Side-chain recognition between a minibinder and DNA polymerase V subunit D

The surface that the binder covered on subunit D of bacterial DNA polymerase V was made up of several strands, a stretch of helix and neighbouring loops, and it presented a mixture of aromatic, aliphatic and charged side chains. The binder was an 88-residue minibinder containing both helices and strands.

Target sequence: MAAGFPSPADDHLEGKLDLHELMVKRPAATFFCRADGDSMTGAGIHSGDLLVVDRSVQPHDGDIVVATLDGGLTVKTLRKTEDGWELASANPDYPSFPVDPDDGVQIWGVVTFAVSSLTKR

Starting binder sequence: MTLEERLREIVREAEREYPGLEVALRLEYARRRVYVFIALRRGGRVLPLMFPAYPRDPEKMSEEEIVEAFRGHLRLAIEMLAMLRPQR

Here is the predicted structure of the unmutated complex.
């Protein structure tokens, strides 16, 4: 198609945006799910947000993770403490829970993106 | 067999392998991708997910590669479902 030389304006153009390519680096290890509840609003994650979860990413201190807690899926911040590791909410009304970050049964994967609809309708 | 028929056969295989498992599968075809929505249910546990979309261009991903990727994702989703507590 375009066989011409780039113009000076071309230097400022964003490349093609493909949100799937942007958000999915390791397809075999990636899932999407919906956030449920308000325990992470302090981190900008709201109920109904689309979460991109990558099981190939090693969890580190401060990462947001999907974890099993009391038999349910939840979204929490993984936090290093003096006594080990904990799953913490970004909402002060919720308690923290101890966790082993190497337990792949308990920490299912790292949340790499959250997508919120900002329309109130 | 269409790709959709092949994926639904994989779902039926999984339902036979895991007694009580129910899998709902919805495909949405866009110009360049097939989007995959899935919900698993077993023993009062429910897990709705979306798998990564598959490219429609066979030069990017062959039908056989899609089938194997889907099997892998479904297996992982079933493992995740097993970690959940039953709901009423």
């Amino acid at each position: 198609m375009a066989a011409g030389f780039p113009s000076p304006a071309d230097d400022h153009l964003e490349g093609k945006l493909d949100l799937h390519e942007l958000m999915v680096k390791r397809p075999a290890a990636t899932f999407f799910c919906r956030a449920d509840g308000d325990s992470m609003t302090g981190a900008g994650i709201h109920s109904g947000d689309l979460l991109v979860v990558d099981r190939s990413v090693q969890p580190h201190d401060g990462d947001i993770v999907v974890a099993t807690l009391d038999g349910g899926l939840t979204v929490k911040t993984l936090r290093k403490t003096e006594d080990g590791w904990e799953l913490a909410s970004a909402n002060p009304d919720y308690p923290s829970f101890p966790v082993d970050p190497d337990d792949g049964v308990q920490i299912w994967g790292v949340v790499t993106f959250a997508v919120s609809s900002l329309t109130k309708r | 067999m269409t790709l959709e028929e092949r994926l639904r056969e994989i779902v039926r295989e999984a339902e036979r392998e895991y007694p009580g498992l129910e899998v709902a599968l919805r495909l949405e075809y866009a110009r360049r991708r097939v989007y995959v929505f899935i919900a698993l249910r077993r023993g009062g546990r429910v897990l709705p997910l979306m798998f990564p979309a598959y490219p429609r261009d066979p030069e990017k991903m062959s039908e056989e590669e899609i089938v194997e990727a889907f099997r892998g994702h479904l297996r992982l989703a079933i493992e995740m479902l097993a970690m959940l507590r039953p709901q009423r």

All structures described here were predicted, and the binding outcomes were computed from their interfaces, not measured. Each design carried a swap in the binder and was compared with the parent sequence, meaning the best design up to that point.

The His73→Ser design ranked far lower than the starting sequence. From the binder's second helix, His73 had hydrogen-bonded to the backbone of target Pro27 and rested against target Ala28 and Phe31. The serine design could not be placed reliably on the target, perhaps because so short a side chain could supply neither the reach nor the surface of the ring.

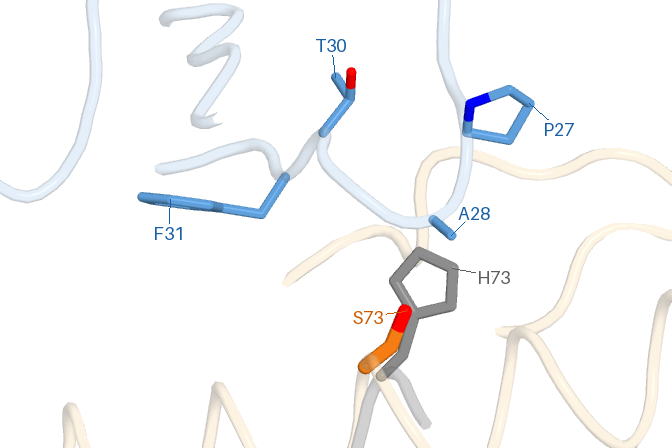
His73→Ser near target Pro27, Ala28, Thr30 and Phe31, with the old side chain in gray, the new one in orange and target residues in blue. In every panel, a dashed line is a polar contact in that particular model; the description keeps to bonds found in a majority of the models.

Pro48→Ala reduced predicted binding. This loop proline had only grazed target Cys33, yet its replacement left the binding mode uncertain. The contact did not explain the loss, though the proline ring may have helped by restraining the loop.

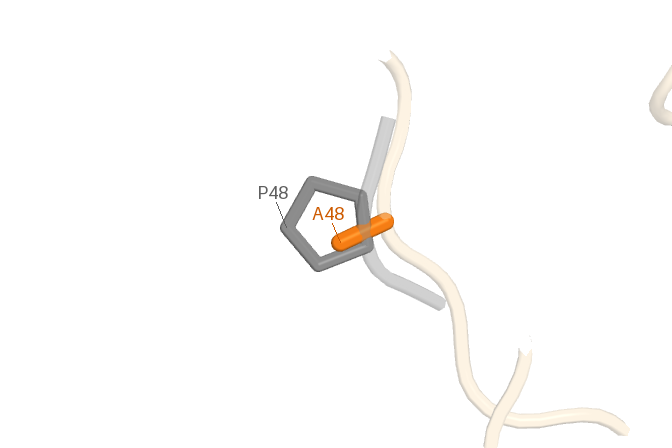
Pro48→Ala, with no target residue near enough to be drawn.

With Arg85→Trp, predicted affinity fell. The loop arginine had hydrogen-bonded to the backbone of target Asp70 and lain against target Gly71, with which it also shared a main-chain hydrogen bond. No dependable complex emerged with tryptophan, suggesting that a rigid, bulky ring suited this target loop less well than a flexible polar chain.

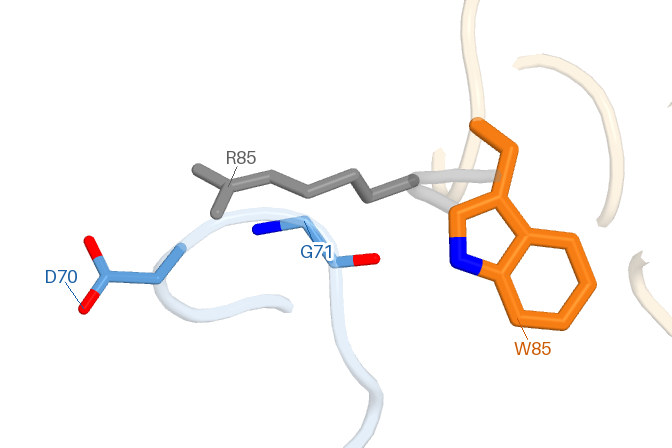
Arg85→Trp, overlaid on the parent's pose, with target Asp70 and Gly71.

Ala53→Asp was predicted to be strongly deleterious. Ala53, in the binder's fourth strand, had sat against target His20 and hydrogen-bonded to it through the backbone. The aspartate design had no well-defined placement, possibly because a carboxylate was costly to fit and strip of water where a methyl group had been.

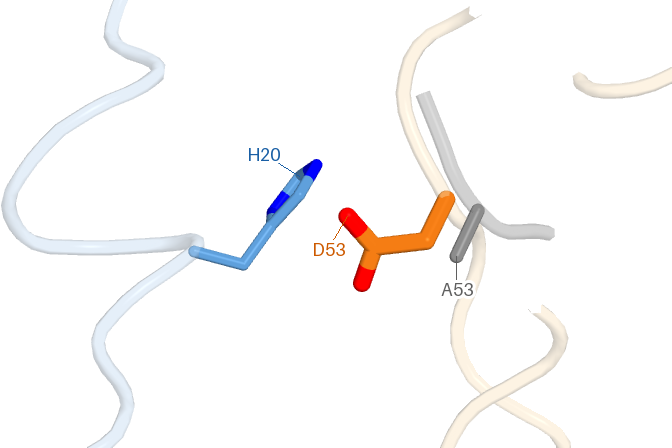
Ala53→Asp beside target His20.

At the same position, Ala53→Leu ranked lower than the parent sequence. The alanine's fit against target His20 again gave way to an uncertain complex. Together the two swaps suggested that room was limited here and that charge added a further penalty.

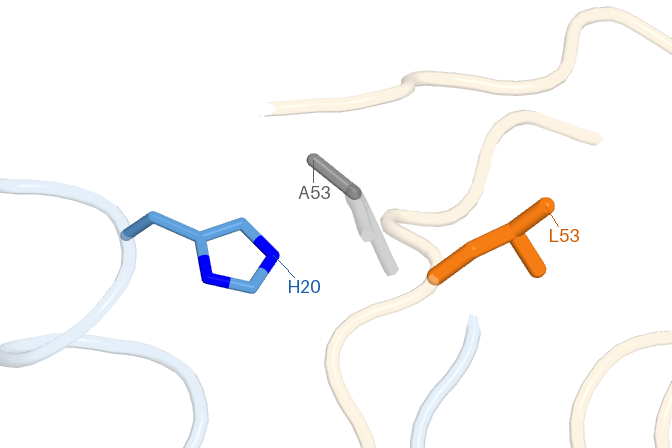
Ala53→Leu, superposed on the parent's pose, with target His20.

Predicted binding was reduced by Arg33→Lys. From the binder's second strand, arginine had formed a salt bridge with target Asp18 while hydrogen-bonding to and leaning on target His20. Lysine kept the charge but hardly reached either residue, so the longer side chain and flat guanidinium group of arginine probably mattered.

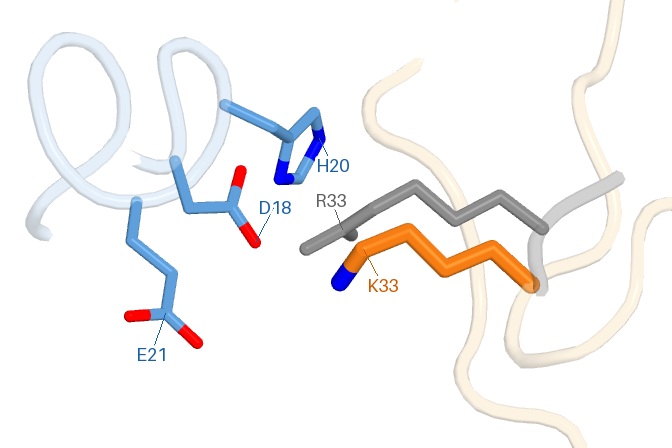
Arg33→Lys with target Asp18, His20 and Glu21.

His73→Ile lowered predicted affinity. Isoleucine had no side-chain donor for the backbone of target Pro27, and the design found no reliable seat on the target. The loss was milder than with serine, perhaps because nonpolar bulk partly replaced the ring against target Ala28 and Phe31. The starting design remained the parent sequence.

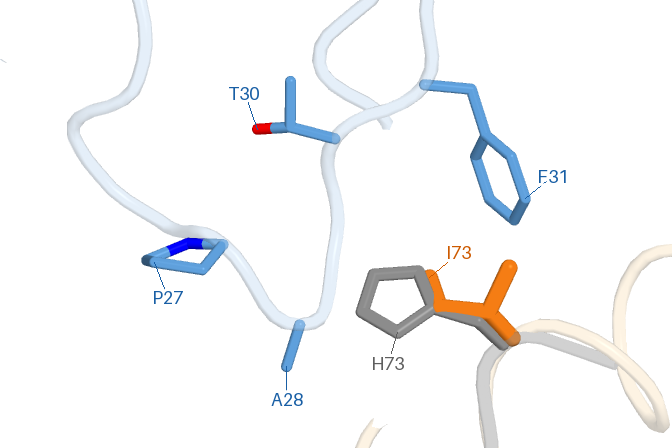
His73→Ile, overlaid on the parent's pose, with target Pro27, Ala28, Thr30 and Phe31.

The Leu49→Glu design ranked far higher. The loop leucine had lain against target Phe31, whereas glutamate merely brushed target Cys33. The larger change came in the adjoining binder strand, where Met50 moved from target Phe32 to Phe31. Binder Phe51 did the reverse, taking over both the packing and the main-chain hydrogen bond with target Phe32.

The strand pairing had thus slipped by one residue. Glutamate's preference for water may have favored this new register, which seemed a likelier source of the gain than any contact of its own. This design became the parent sequence.

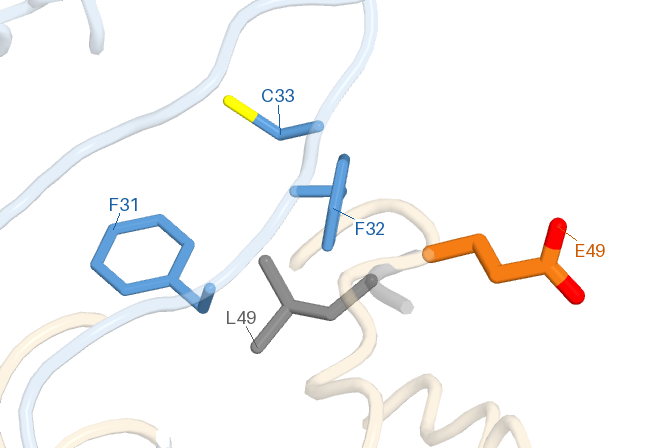
Leu49→Glu with target Phe31, Phe32 and Cys33.

On that background, Phe51→Trp made predicted affinity fall steeply. Tryptophan retained the main-chain bond to target Phe32 and the packing against target Phe32 and Leu50, but the binder shifted. Its Ala53 gained contact with target Val24 and Thr30, including a main-chain bond to the latter, while its Arg33 lost salt bridges to target Asp18 and Glu21 and packing against His20. The larger ring apparently fitted only at the expense of that polar patch.

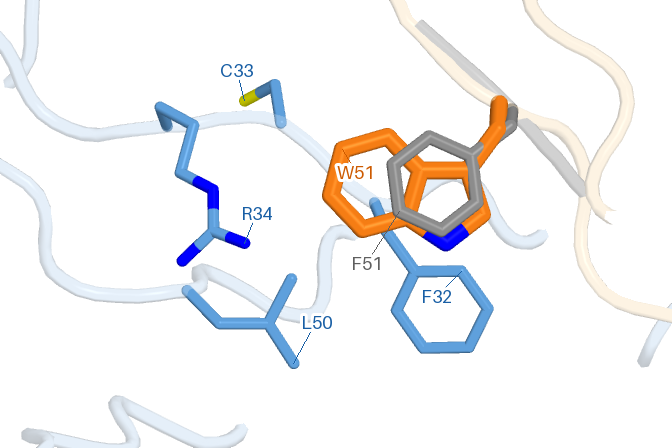
Phe51→Trp among target Phe32, Cys33, Arg34 and Leu50.

Pro52→Met greatly improved predicted binding. In the new register, proline had made only glancing contact with target Thr30 and Phe31, whereas methionine settled against Phe31. Binder Met83 also gained contact with target Gly104 and Gln106. A pliable nonpolar chain plausibly covered the aromatic ring better, and removing proline may also have allowed a more regular strand. The swap was carried forward with Glu49 in the new parent sequence.

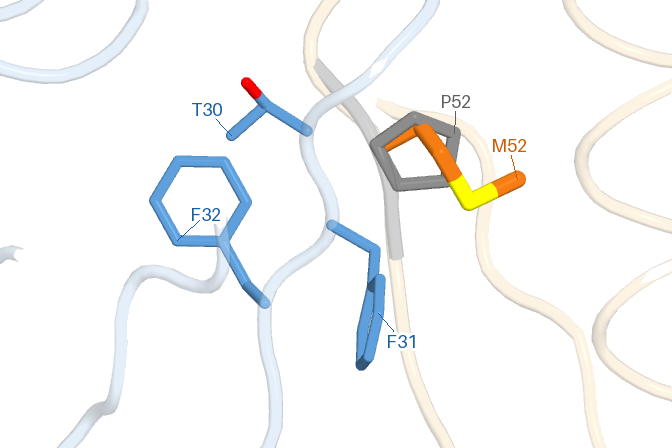
Pro52→Met with target Thr30, Phe31 and Phe32.

Ala69→Trp ranked far below this parent. In the second helix, either side chain touched target Ala28, but with tryptophan, binder His73 lost its hydrogen bond to the backbone of target Thr30, and binder Tyr35 lost its hydrogen bond and packing with target His20. A new hydrogen bond from binder Arg33 to His20, and contact between binder Met83 and target Val105, did not compensate. The indole may have acted as a wedge at a point of close approach.

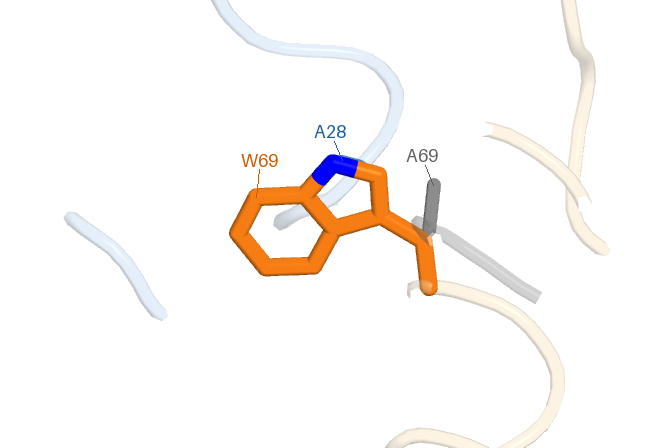
Ala69→Trp beside target Ala28.

Met83→Thr was predicted to be neutral. Methionine had stretched from the second helix across target Thr68, Gly104, Gln106 and Trp108. Threonine touched only Thr68 and Trp108 but hydrogen-bonded to Thr68, which may have offset the lost packing. The parent sequence kept methionine.

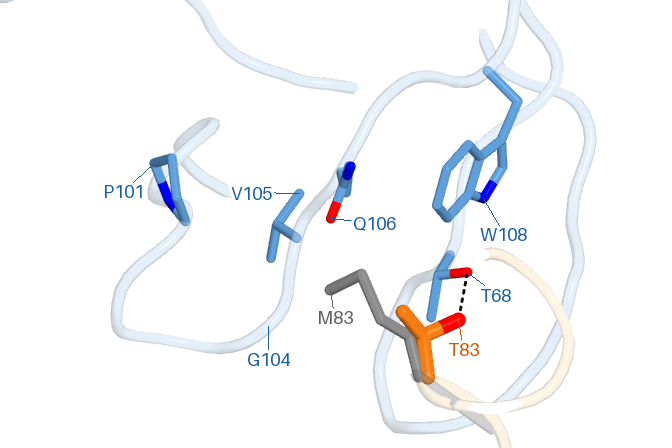
Met83→Thr with target Thr68, Pro101, Gly104, Val105, Gln106 and Trp108.

After Glu79→Lys, predicted binding was essentially unchanged, and the swap was not retained. Both side chains lay against target Trp108, suggesting that their methylene groups mattered more than the sign of their charge. Nearby, binder Met83 exchanged target Gly104 and Gln106 for Val105.

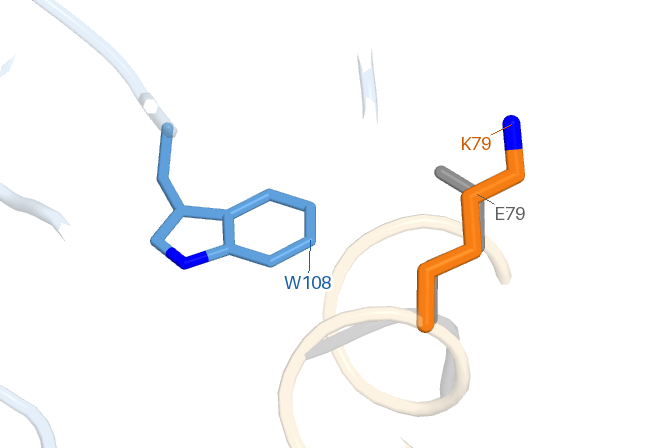
Glu79→Lys beside target Trp108.

Leu76→Ile was predicted to be deleterious. Leucine had reached from the second helix to target Phe31, Arg55 and Trp108. Isoleucine kept the latter two but lost Phe31, and binder Met83 lost target Gly104 and Gln106. Since those Met83 contacts had also vanished in the neutral Glu79→Lys design, the likelier cause was that branching nearer the backbone spoiled the fit against Phe31.

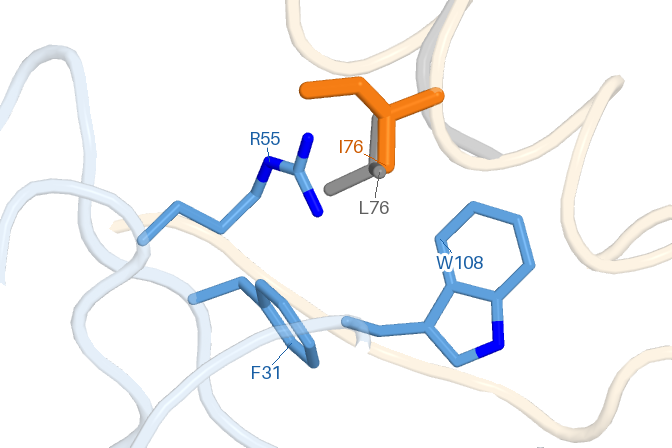
Leu76→Ile with target Phe31, Arg55 and Trp108.

The Tyr35→Ala design ranked about level with the parent sequence and was not carried forward. Tyrosine, in the second strand, had hydrogen-bonded to target His20 and rested against it, while alanine made no consistent contact. Either the tyrosine contributed little, or a new contact between binder Met80 and target Phe31 balanced its removal.

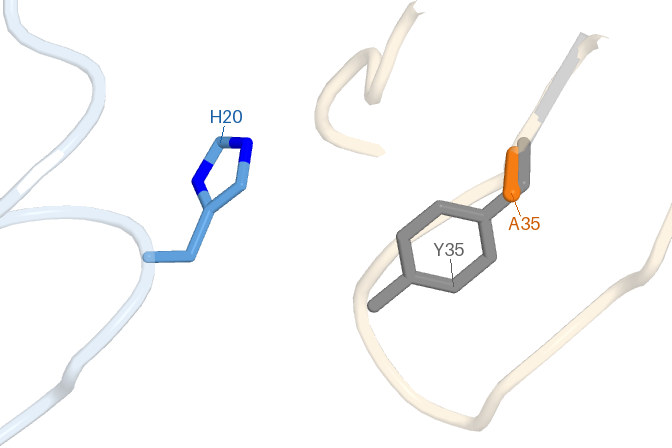
Tyr35→Ala near target His20.

Predicted affinity held roughly steady with Arg32→Tyr, and the parent sequence stayed as it was. The loop arginine had only skimmed target Asp18, and tyrosine found no regular partner, as might be expected at the rim of an interface.

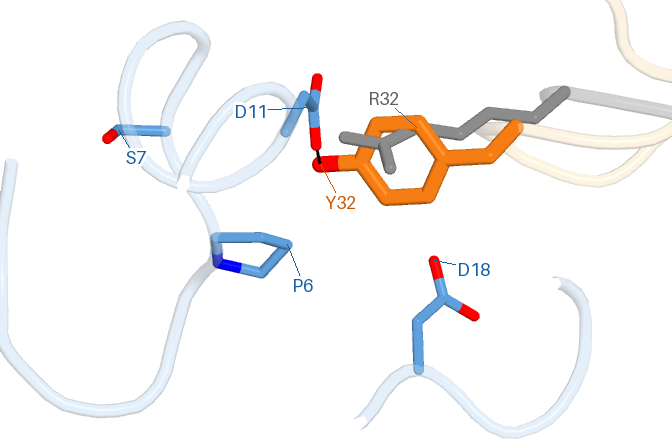
Arg32→Tyr with target Pro6, Ser7, Asp11 and Asp18.

The best design overall was Leu49→Glu + Pro52→Met, which ranked far higher than the start and had a confidently predicted interface.

Final binder sequence: MTLEERLREIVREAEREYPGLEVALRLEYARRRVYVFIALRRGGRVLPEMFMAYPRDPEKMSEEEIVEAFRGHLRLAIEMLAMLRPQR

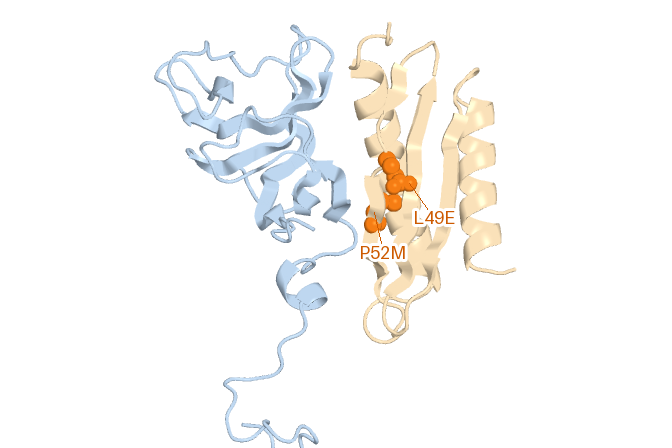
The whole final complex, with the target in pale blue, the binder in pale orange and the side chains changed by Leu49→Glu + Pro52→Met as orange spheres.

The predictions favored a binder strand paired with target Phe32 through position 51, where phenylalanine was preferred to tryptophan, with methionines at 50 and 52 covering target Phe31. Glutamate in place of leucine at binder position 49 appeared to promote that register. Along the binder helix, they favored the shape of leucine at 76, against target Phe31 and Trp108, and a small residue at 69, facing target Ala28. Binder Met80 and Leu84 extended the nonpolar contact to target Leu73 but were never varied.

Around this core, the predictions favored arginine at binder position 33 for target Asp18 and His20, a hydrogen-bonding histidine at 73, arginine at 85 beside target Gly71, proline at 48 and alanine at 53, although these were tested only before the register changed. Binder positions 32, 35, 79 and 83 each tolerated the one alternative tried. The changes to avoid, by these predictions, were added bulk at 51, 53, 69 or 85, a negative charge at 53, and seemingly conservative swaps at 33 and 76 that preserved charge or size but altered reach and shape.